Reshaping a nanobody against the flagellar switch protein FliG

The surface of FliG covered by this nanobody is mostly helical, with short connecting loops, and mixes charged and polar side chains with exposed hydrophobic ones. FliG belongs to the rotor of the bacterial flagellar motor.

Target sequence: MFEDIVKLSNIALQRTLKEVDNDVLTMALKGTNEEISNKINANISKRLQELIKENMEYMGPVRVRDVEQAQQKIVNVIRKLEDEGEIEISRGGTDEEFVV

Starting nanobody: QVQLAESGGGLVQAGGSLRLSCAASGRASGLIFMGWFRQAPGKERDFVAGINVITRRTYYADSVKGRFTITRDNYKNTLYLQMDSLKPEDTAVYYCKGEYVELLDDSIIDVWGQGTLVTVSS

Modelled complex:
């Protein structure tokens, strides 16, 4: 699921985003929650953040199907990179220590 | 590591048409803009037409508006310029340009093709 990208390490996410076209990334981020947006923005340059924001605003309303399609493309890149051994994905737990 | 290759130039009579192609090779992530520029002998390189890859908005120089059409293949990183109603003043070397944003730093990288000659005879 696309929502699971917040569980990727920063390195794995950056490796993934190198394979993702900017139009796909921009569409995939339409209407996402803050957790997903913050994770992505922490792993891209400030310049790219600004371009995505500006281009999202220009695009206006979009079809949910188009957003889901873009998100699925990113998921497919993640699966491909995992299958090729380019990234490792942690499952069922947290890679970060929980501190109270 | 991105290369652009133009094709489709040639000799054509005034009023004729040509279609230019620009194929991108290598990894194309980071692409934000593609466009066509032209340079006549003894002149500076001038903007002709462009497309924002993210929003798909197109832009045209006033001198070509209504005569030229820029398109991009949604499946491929191939840019086209359909040139109709050609005039002798359109004679120039036509260059393809790609603009790329780096993922992790604030750099913008311009990539240019080698150019393709368009000659419009009267």
């Amino acid at each position: 699921m696309f929502e699971d990208i917040v569980k990727l390490s920063n390195i794995a996410l950056q490796r993934t985003l190198k394979e993702v076209d900017n139009d796909v990334l921009t569409m995939a981020l339409k209407g996402t929650n803050e957790e997903i947006s913050n994770k992505i923005n922490a792993n891209i340059s400030k310049r790219l953040q600004e371009l995505i924001k500006e281009n999202m605003e220009y695009m206006g309303p979009v079809r949910v199907r188009d957003v889901e399609q873009a998100q699925q493309k990113i998921v497919n890149v993640i699966r491909k990179l995992e299958d090729e051994g380019e990234i490792e994905i942690s499952r069922g737990g947290t890679d970060e220590e929980f501190v109270v | 590591q991105v290369q652009l290759a133009e094709s489709g130039g040639g000799l054509v009579q005034a009023g004729g048409s040509l279609r230019l192609s620009c194929a991108a090779s290598g990894r194309a992530s980071g692409l934000i803009f593609m466009g066509w520029f032209r340079q006549a002998p003894g002149k500076e390189r001038d903007f002709v037409a462009g497309i924002n890859v993210i929003t798909r908005r197109t832009y045209y120089a006033d001198s070509v508006k209504g005569r030229f059409t820029i398109t991009r293949d949604n499946y491929k990183n191939t840019l086209y310029l359909q040139m109709d109603s050609l005039k002798p003043e359109d004679t120039a070397v036509y260059y393809c340009k790609g603009e790329y944003v780096e993922l992790l730093d604030d750099s913008i990288i311009d990539v240019w093709g080698q150019g393709t000659l368009v000659t419009v005879s009267s």

Residues are numbered sequentially along each chain, without an antibody numbering scheme. All structures and binding effects here are computed, and none has been tested experimentally. Each mutant is built on and compared with the working design, the best so far. Replacements are always in the binder.

We begin with p.Leu31Gly + p.Arg57Thr + p.Asp106Leu. In CDR1, Leu31 grazes target Asn22, and in CDR2, Arg57 rests against target Tyr58. In CDR3, Asp106 lies along target Arg47 and hydrogen-bonds to the backbone of Lys46 and Arg47. The predicted binding verdict: greatly worsened. The mutant cannot be placed reliably, so its contacts are unknown. Leucine cannot accept hydrogen bonds as aspartate does, which is one possible cause.

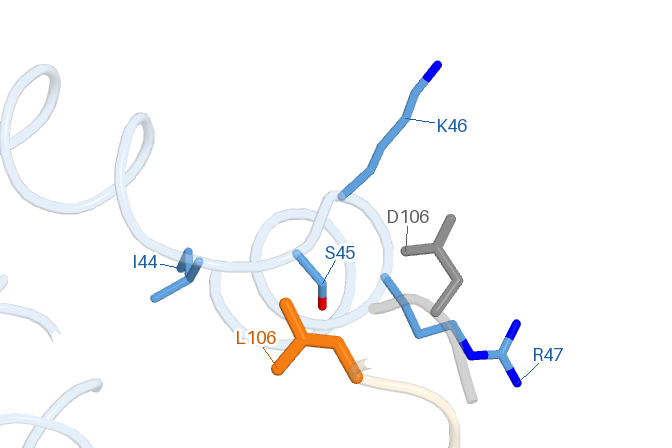
The p.Asp106Leu replacement, laid onto the earlier pose near target Ile44, Ser45, Lys46 and Arg47, with the old side chain gray, the new one orange and target residues blue. Only one of the repeated predictions is pictured each time, with dashes for its possible hydrogen bonds; some don't hold up in repeat predictions, and the text doesn't count them.

Next is p.Ile32Ser + p.Tyr100Ile + p.Glu102Gly. Ile32 leans on target Leu51, Tyr100 has no lasting contact, and Glu102 bonds through its backbone to target Ser45. In this model, the combination appears to leave the binder better at binding, and it becomes the working design. Gly102 keeps the backbone bond, Ile100 stays clear of the target, and Ser32 only brushes Asn22 and Leu51. Binder Ile54 now reaches Leu51, while Leu103 leaves target Gln14. These contacts do not readily explain the gain.

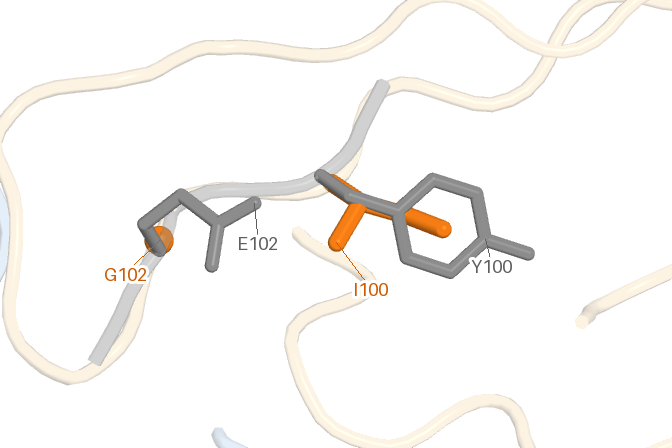
The p.Glu102Gly and p.Tyr100Ile replacements, with no target residue close enough to be drawn.

In p.Gly30His + p.Ile54Val, the original Gly30 makes a backbone hydrogen bond to target Asn22, and Ile54 nestles among target Asn22, Asp23, Thr26, Leu51 and Asn55. When it comes to this pair, predicted binding gets better, and both are carried forward. His30 keeps the Asn22 bond, lies against target Lys18 and takes over a bond to its backbone from binder Ser29, which now meets target Asp21. Val54 gives up only Leu51. A polar ring where there was no side chain plausibly helps, though valine may contribute too.

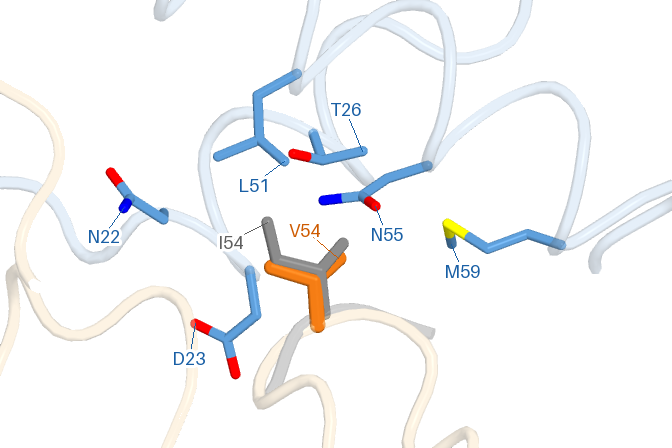
The p.Ile54Val replacement beside target Asn22, Asp23, Thr26, Leu51, Asn55 and Met59.

The mutant p.Arg27Asp + p.Leu31Thr alters Arg27, which forms a salt bridge with target Glu19, and Leu31, at the edge of target Asn22. The computed verdict: about steady, so the working design stays. Asp27 makes no lasting contact, and Thr31 grazes Asn22 as leucine did. The bridge seems dispensable, perhaps because water competes well for charges at the rim of an interface.

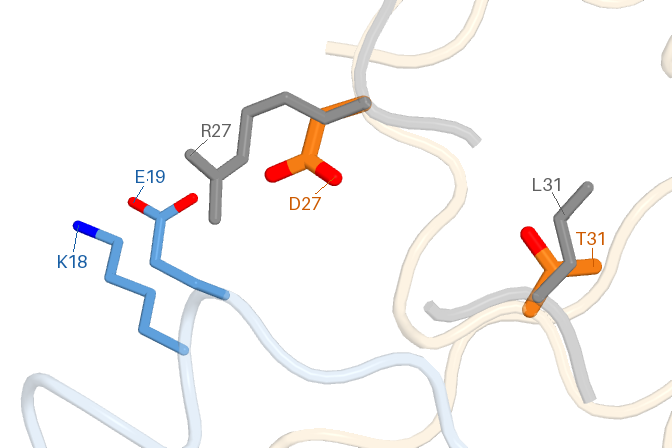
The p.Arg27Asp and p.Leu31Thr replacements near target Lys18 and Glu19.

With p.Arg27Tyr + p.Asp106Thr, we change the partner of target Glu19 and the aspartate bonded to the target backbone at Lys46 and Arg47. The model suggests a binder far worse at binding. Tyr27 finds no partner and Thr106 merely skims Ser45 and Arg47, although binder Phe33 gains contact with Leu51. Since the previous mutant tolerated losing the salt bridge, Asp106 is the likelier loss: threonine is uncharged and has a shorter reach.

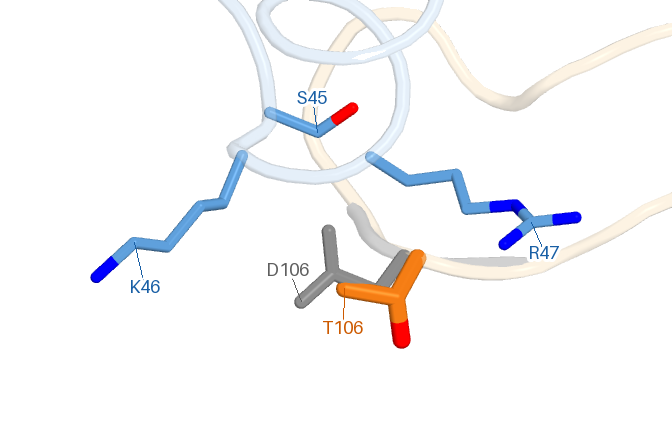
The p.Asp106Thr replacement beside target Ser45, Lys46 and Arg47.

In p.Ser32Tyr + p.Asn52Tyr, Ser32 starts in light contact with target Asn22 and Leu51, and Asn52 hydrogen-bonds to target Asn55. With these two, expected binding gets much worse. Neither tyrosine holds on to the target, and binder Arg27 and His30 lose their salt bridge and hydrogen bonds. One or both rings may be too bulky to let CDR1 settle.

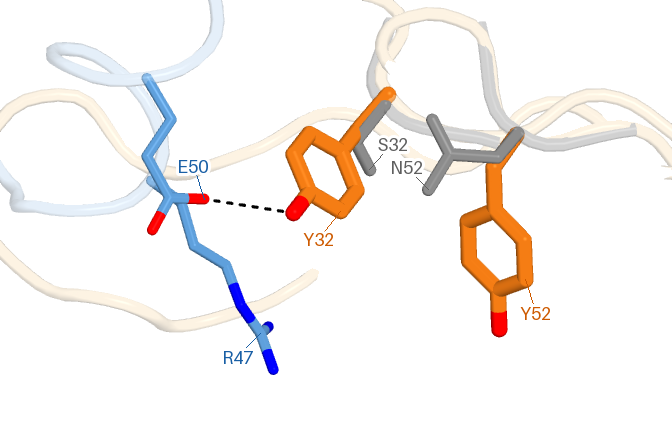
The p.Ser32Tyr and p.Asn52Tyr replacements near target Arg47 and Glu50, with the old binder laid onto the new pose.

The pair p.Leu31Ile + p.Ser32Asn changes neighbors that both skim target Asn22, with Ser32 also near Leu51. The modeled verdict: essentially steady, and neither is kept. Ile31 remains peripheral, while Asn32 hydrogen-bonds to Asn22 and sits against it and Leu51. Binder Ser29 regains its bond to the Lys18 backbone. New hydrogen bonds may bring little when they displace equally good ones to water.

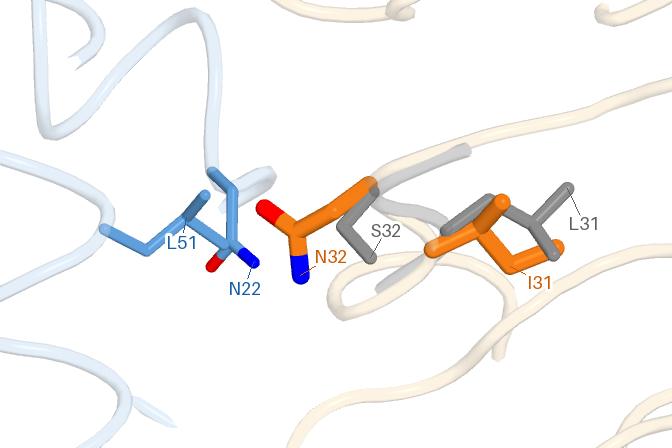
The p.Ser32Asn and p.Leu31Ile replacements beside target Asn22 and Leu51.

Consider p.Ser29Arg + p.Ile108Thr. Ser29 hydrogen-bonds to target Asp21 and pairs backbone to backbone with Asn22, while Ile108 lies against target Arg47. In the model, the binder appears no better or worse at binding. Arg29 forms salt bridges with Glu19 and Asp21 and bonds to the Glu19 backbone, and Thr108 hydrogen-bonds to Arg47. However, binder Arg27 loses Glu19 and Leu103 loses target Ile44, so gains and losses may cancel.

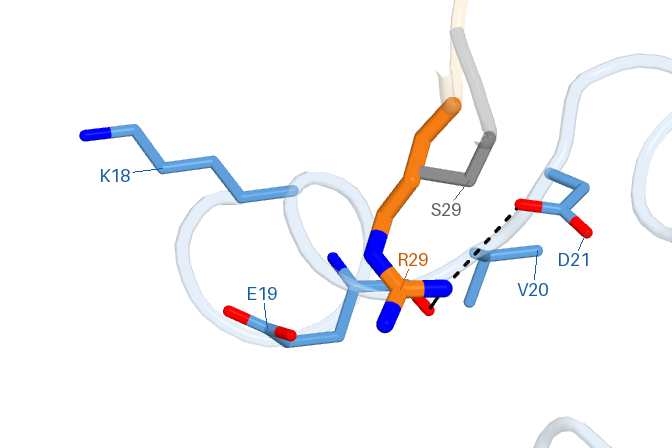
The p.Ser29Arg replacement beside target Lys18, Glu19, Val20 and Asp21.

In p.Val101Trp + p.Gly102Thr, Val101 starts tucked against target Arg47, Leu48 and Leu51, and Gly102 bonds through its backbone to target Ser45. For this pair, predicted binding gets worse. Thr102 preserves the bond, but Trp101 misses Leu48. New contacts from binder Ser32 to Asn22 and Phe33 to Leu51 do not compensate. The indole may be too large to sit as deeply as valine, though branching at position 102 could also strain the loop.

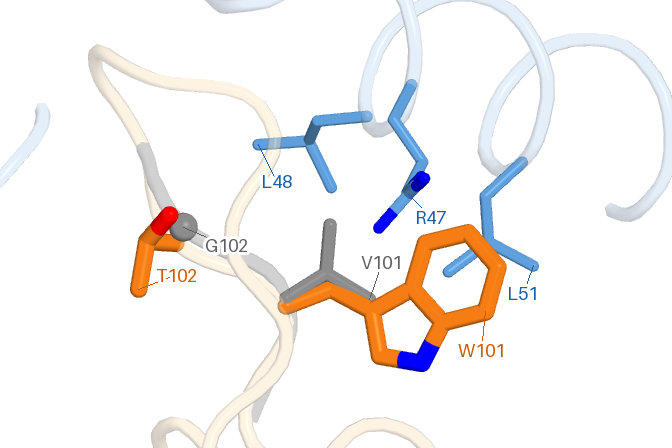
The p.Val101Trp and p.Gly102Thr replacements near target Arg47, Leu48 and Leu51.

Now take p.His30Asn + p.Asp106Pro. His30 engages target Lys18 and Asn22, and Asp106 grips target Lys46 and Arg47. The predicted verdict: sharply worsened. Asn30 retains only the backbone bond to Asn22, and Pro106 scarcely reaches Ser45 and Arg47. Binder Asp105 loses its backbone bond to Ser45, and Arg27 its salt bridge. Proline has neither a carboxylate nor a backbone NH, which probably undoes the local bonding, but losing the histidine may also cost.

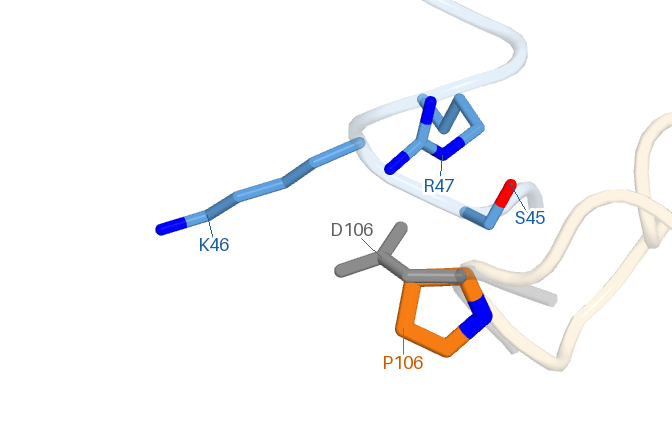
The p.Asp106Pro replacement beside target Ser45, Lys46 and Arg47.

In CDR2, p.Thr55Leu + p.Arg57Leu changes residues that both lean on target Tyr58, with Thr55 also touching Asn55. In this model, the pair leaves the binder much worse at binding. Both leucines keep those contacts, and Leu55 adds target Met59, so the contacts do not explain the drop. Arginine's charge may suit the aromatic ring of Tyr58 better than hydrocarbon alone.

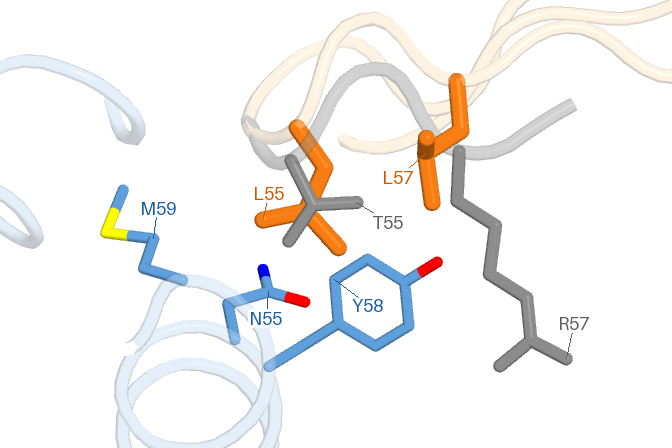
The p.Thr55Leu and p.Arg57Leu replacements beside target Asn55, Tyr58 and Met59.

In CDR3, p.Leu104Phe + p.Ser107Thr alters Leu104, which rests on target Gln14, and Ser107, which just reaches target Arg47. Here, computed binding stays about where it was. Phe104 extends to Lys18 and Thr107 remains marginal, while binder Leu103 loses Ile44. The larger ring may simply trade its neighbor's contact for its own.

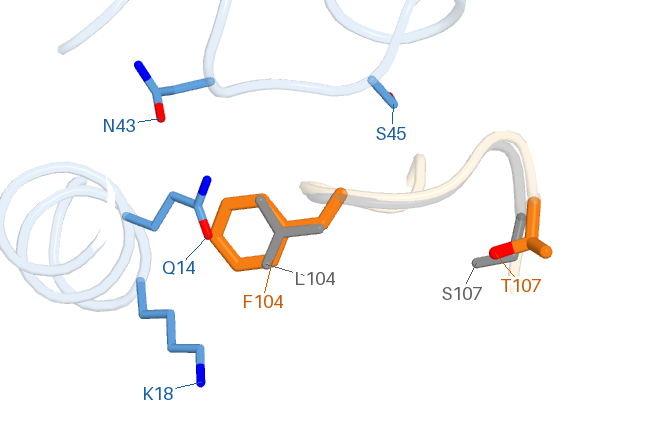
The p.Leu104Phe and p.Ser107Thr replacements near target Gln14, Lys18, Asn43 and Ser45.

Next comes p.His30Phe + p.Leu31Glu + p.Arg57Ile. His30 bonds to target Lys18 and Asn22, Leu31 borders Asn22, and Arg57 meets Tyr58. The modeled verdict: greatly worsened. Phe30 abandons Lys18 for target Leu17, Asn22, Leu25 and Leu48, and Glu31 takes over the backbone bond to Asn22. Binder Ser29 leaves Asp21, Ser32 settles on Leu51, and Ile57 still touches Tyr58. The shifted CDR1, the missing arginine or both could be responsible.

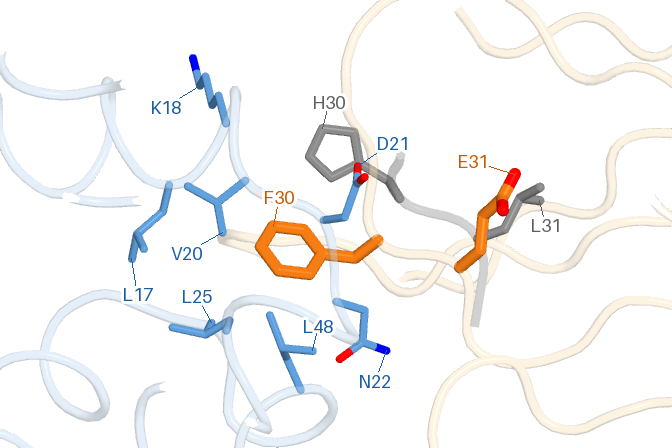
The p.His30Phe and p.Leu31Glu replacements near target Leu17, Lys18, Val20, Asp21, Asn22, Leu25 and Leu48.

In p.Ser29Arg + p.Leu104Trp, we replace the serine bonded to target Asp21 and Asn22 and the leucine on target Gln14. The model leaves this binder about as good at binding as before. Arg29 again bridges Glu19 and Asp21, Trp104 adds Lys18 and Asn43, and binder His30 gains bonds to the backbone of Leu17 and Val20. Yet Leu103 loses both Leu17 and Ile44. As with phenylalanine, bulk at position 104 may come at its neighbor's expense.

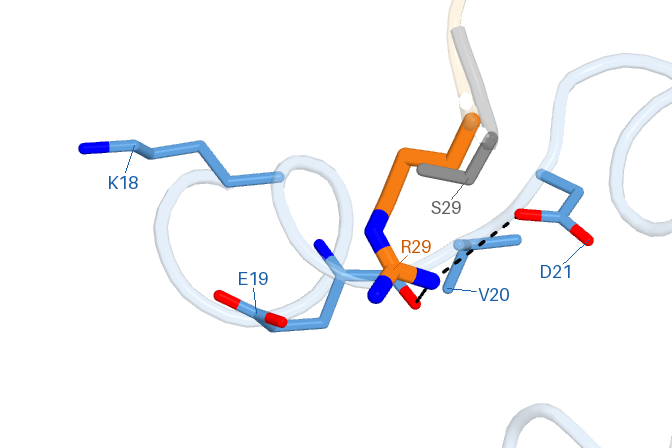
The p.Ser29Arg replacement, in the mutant with p.Leu104Trp, beside target Lys18, Glu19, Val20 and Asp21.

The mutant p.Ser29Asn + p.Ser32Asp changes the serine bonded to target Asp21 and Asn22 and the one skimming Asn22 and Leu51. With these, expected binding stays roughly level, and the working design stands. Asn29 touches Asp21 but loses serine's hydrogen bonds. Asp32 bonds to Asn22 and meets Leu51, as does binder Phe33 in the case of Leu51. This looks like an even exchange.

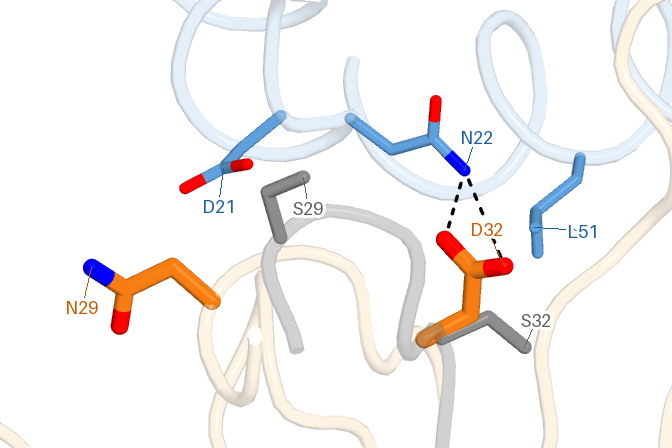
The p.Ser29Asn and p.Ser32Asp replacements near target Asp21, Asn22 and Leu51.

In p.Ala28Thr + p.Ser29Asn, Ala28 has no regular target partner, and Ser29 holds target Asp21 and Asn22. The predicted verdict: improved, and both are carried forward. Thr28 stays off the target. Asn29 keeps the bonds to Asp21 and Asn22, rests on Glu19 and bonds to its backbone, while binder His30 gains a bond to the Leu17 backbone. Asn29 did not make these bonds alongside Asp32, so its effect probably depends on how neighboring residues shape the loop.

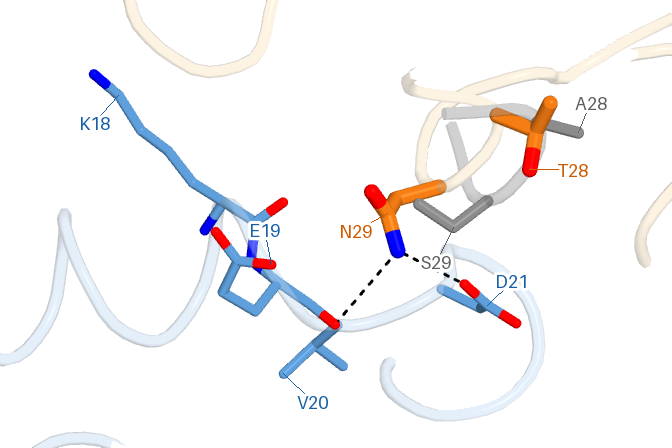
The p.Ser29Asn and p.Ala28Thr replacements beside target Lys18, Glu19, Val20 and Asp21.

This is the best design overall, with a confidently modeled interface and far better predicted binding than the start. It carries p.Ala28Thr + p.Ser29Asn + p.Gly30His + p.Ile32Ser + p.Ile54Val + p.Tyr100Ile + p.Glu102Gly.

Final nanobody: QVQLAESGGGLVQAGGSLRLSCAASGRTNHLSFMGWFRQAPGKERDFVAGINVVTRRTYYADSVKGRFTITRDNYKNTLYLQMDSLKPEDTAVYYCKGEIVGLLDDSIIDVWGQGTLVTVSS

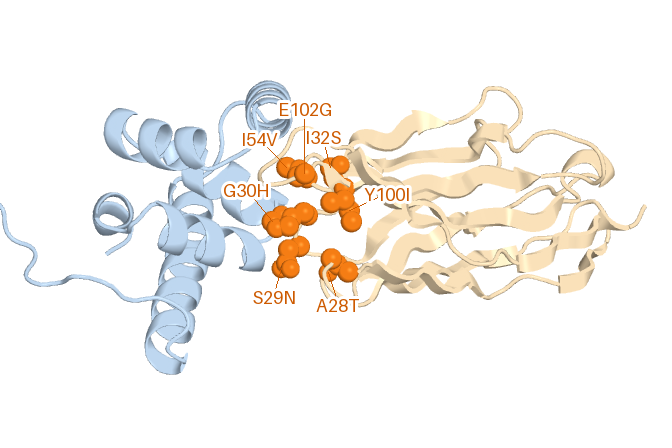
The final complex, with the target pale blue, the binder pale orange and side chains that differ from the start as orange spheres.

What does FliG want from a binder? Because replacements came in groups, individual preferences remain inferences. Along target Leu17 to Asn22, the predictions favor hydrogen bonding, much of it to backbone, from binder Asn29 and His30, with a small residue at 32. Extra salt bridges there bring no net predicted gain. In CDR2, they favor Val54 against target Asn22, Asp23, Thr26 and Asn55, and keeping Asn52 bonded to Asn55 and Thr55 and Arg57 beside Tyr58.

In CDR3, they favor compact, hydrophobic Val101 against target Leu48 and Leu51, Leu103 against Leu17 and Ile44, backbone bonds from positions 102, 103 and 105 to Ser45, and the Asp106 carboxylate at the backbone of Lys46 and Arg47. Every mutant lacking Asp106 or Arg57 is predicted to bind far worse, so those are best left alone. The predictions also discourage large aromatics at 32, 52 and 101 and replacing His30, while larger rings at 104 add contacts without improving predicted binding.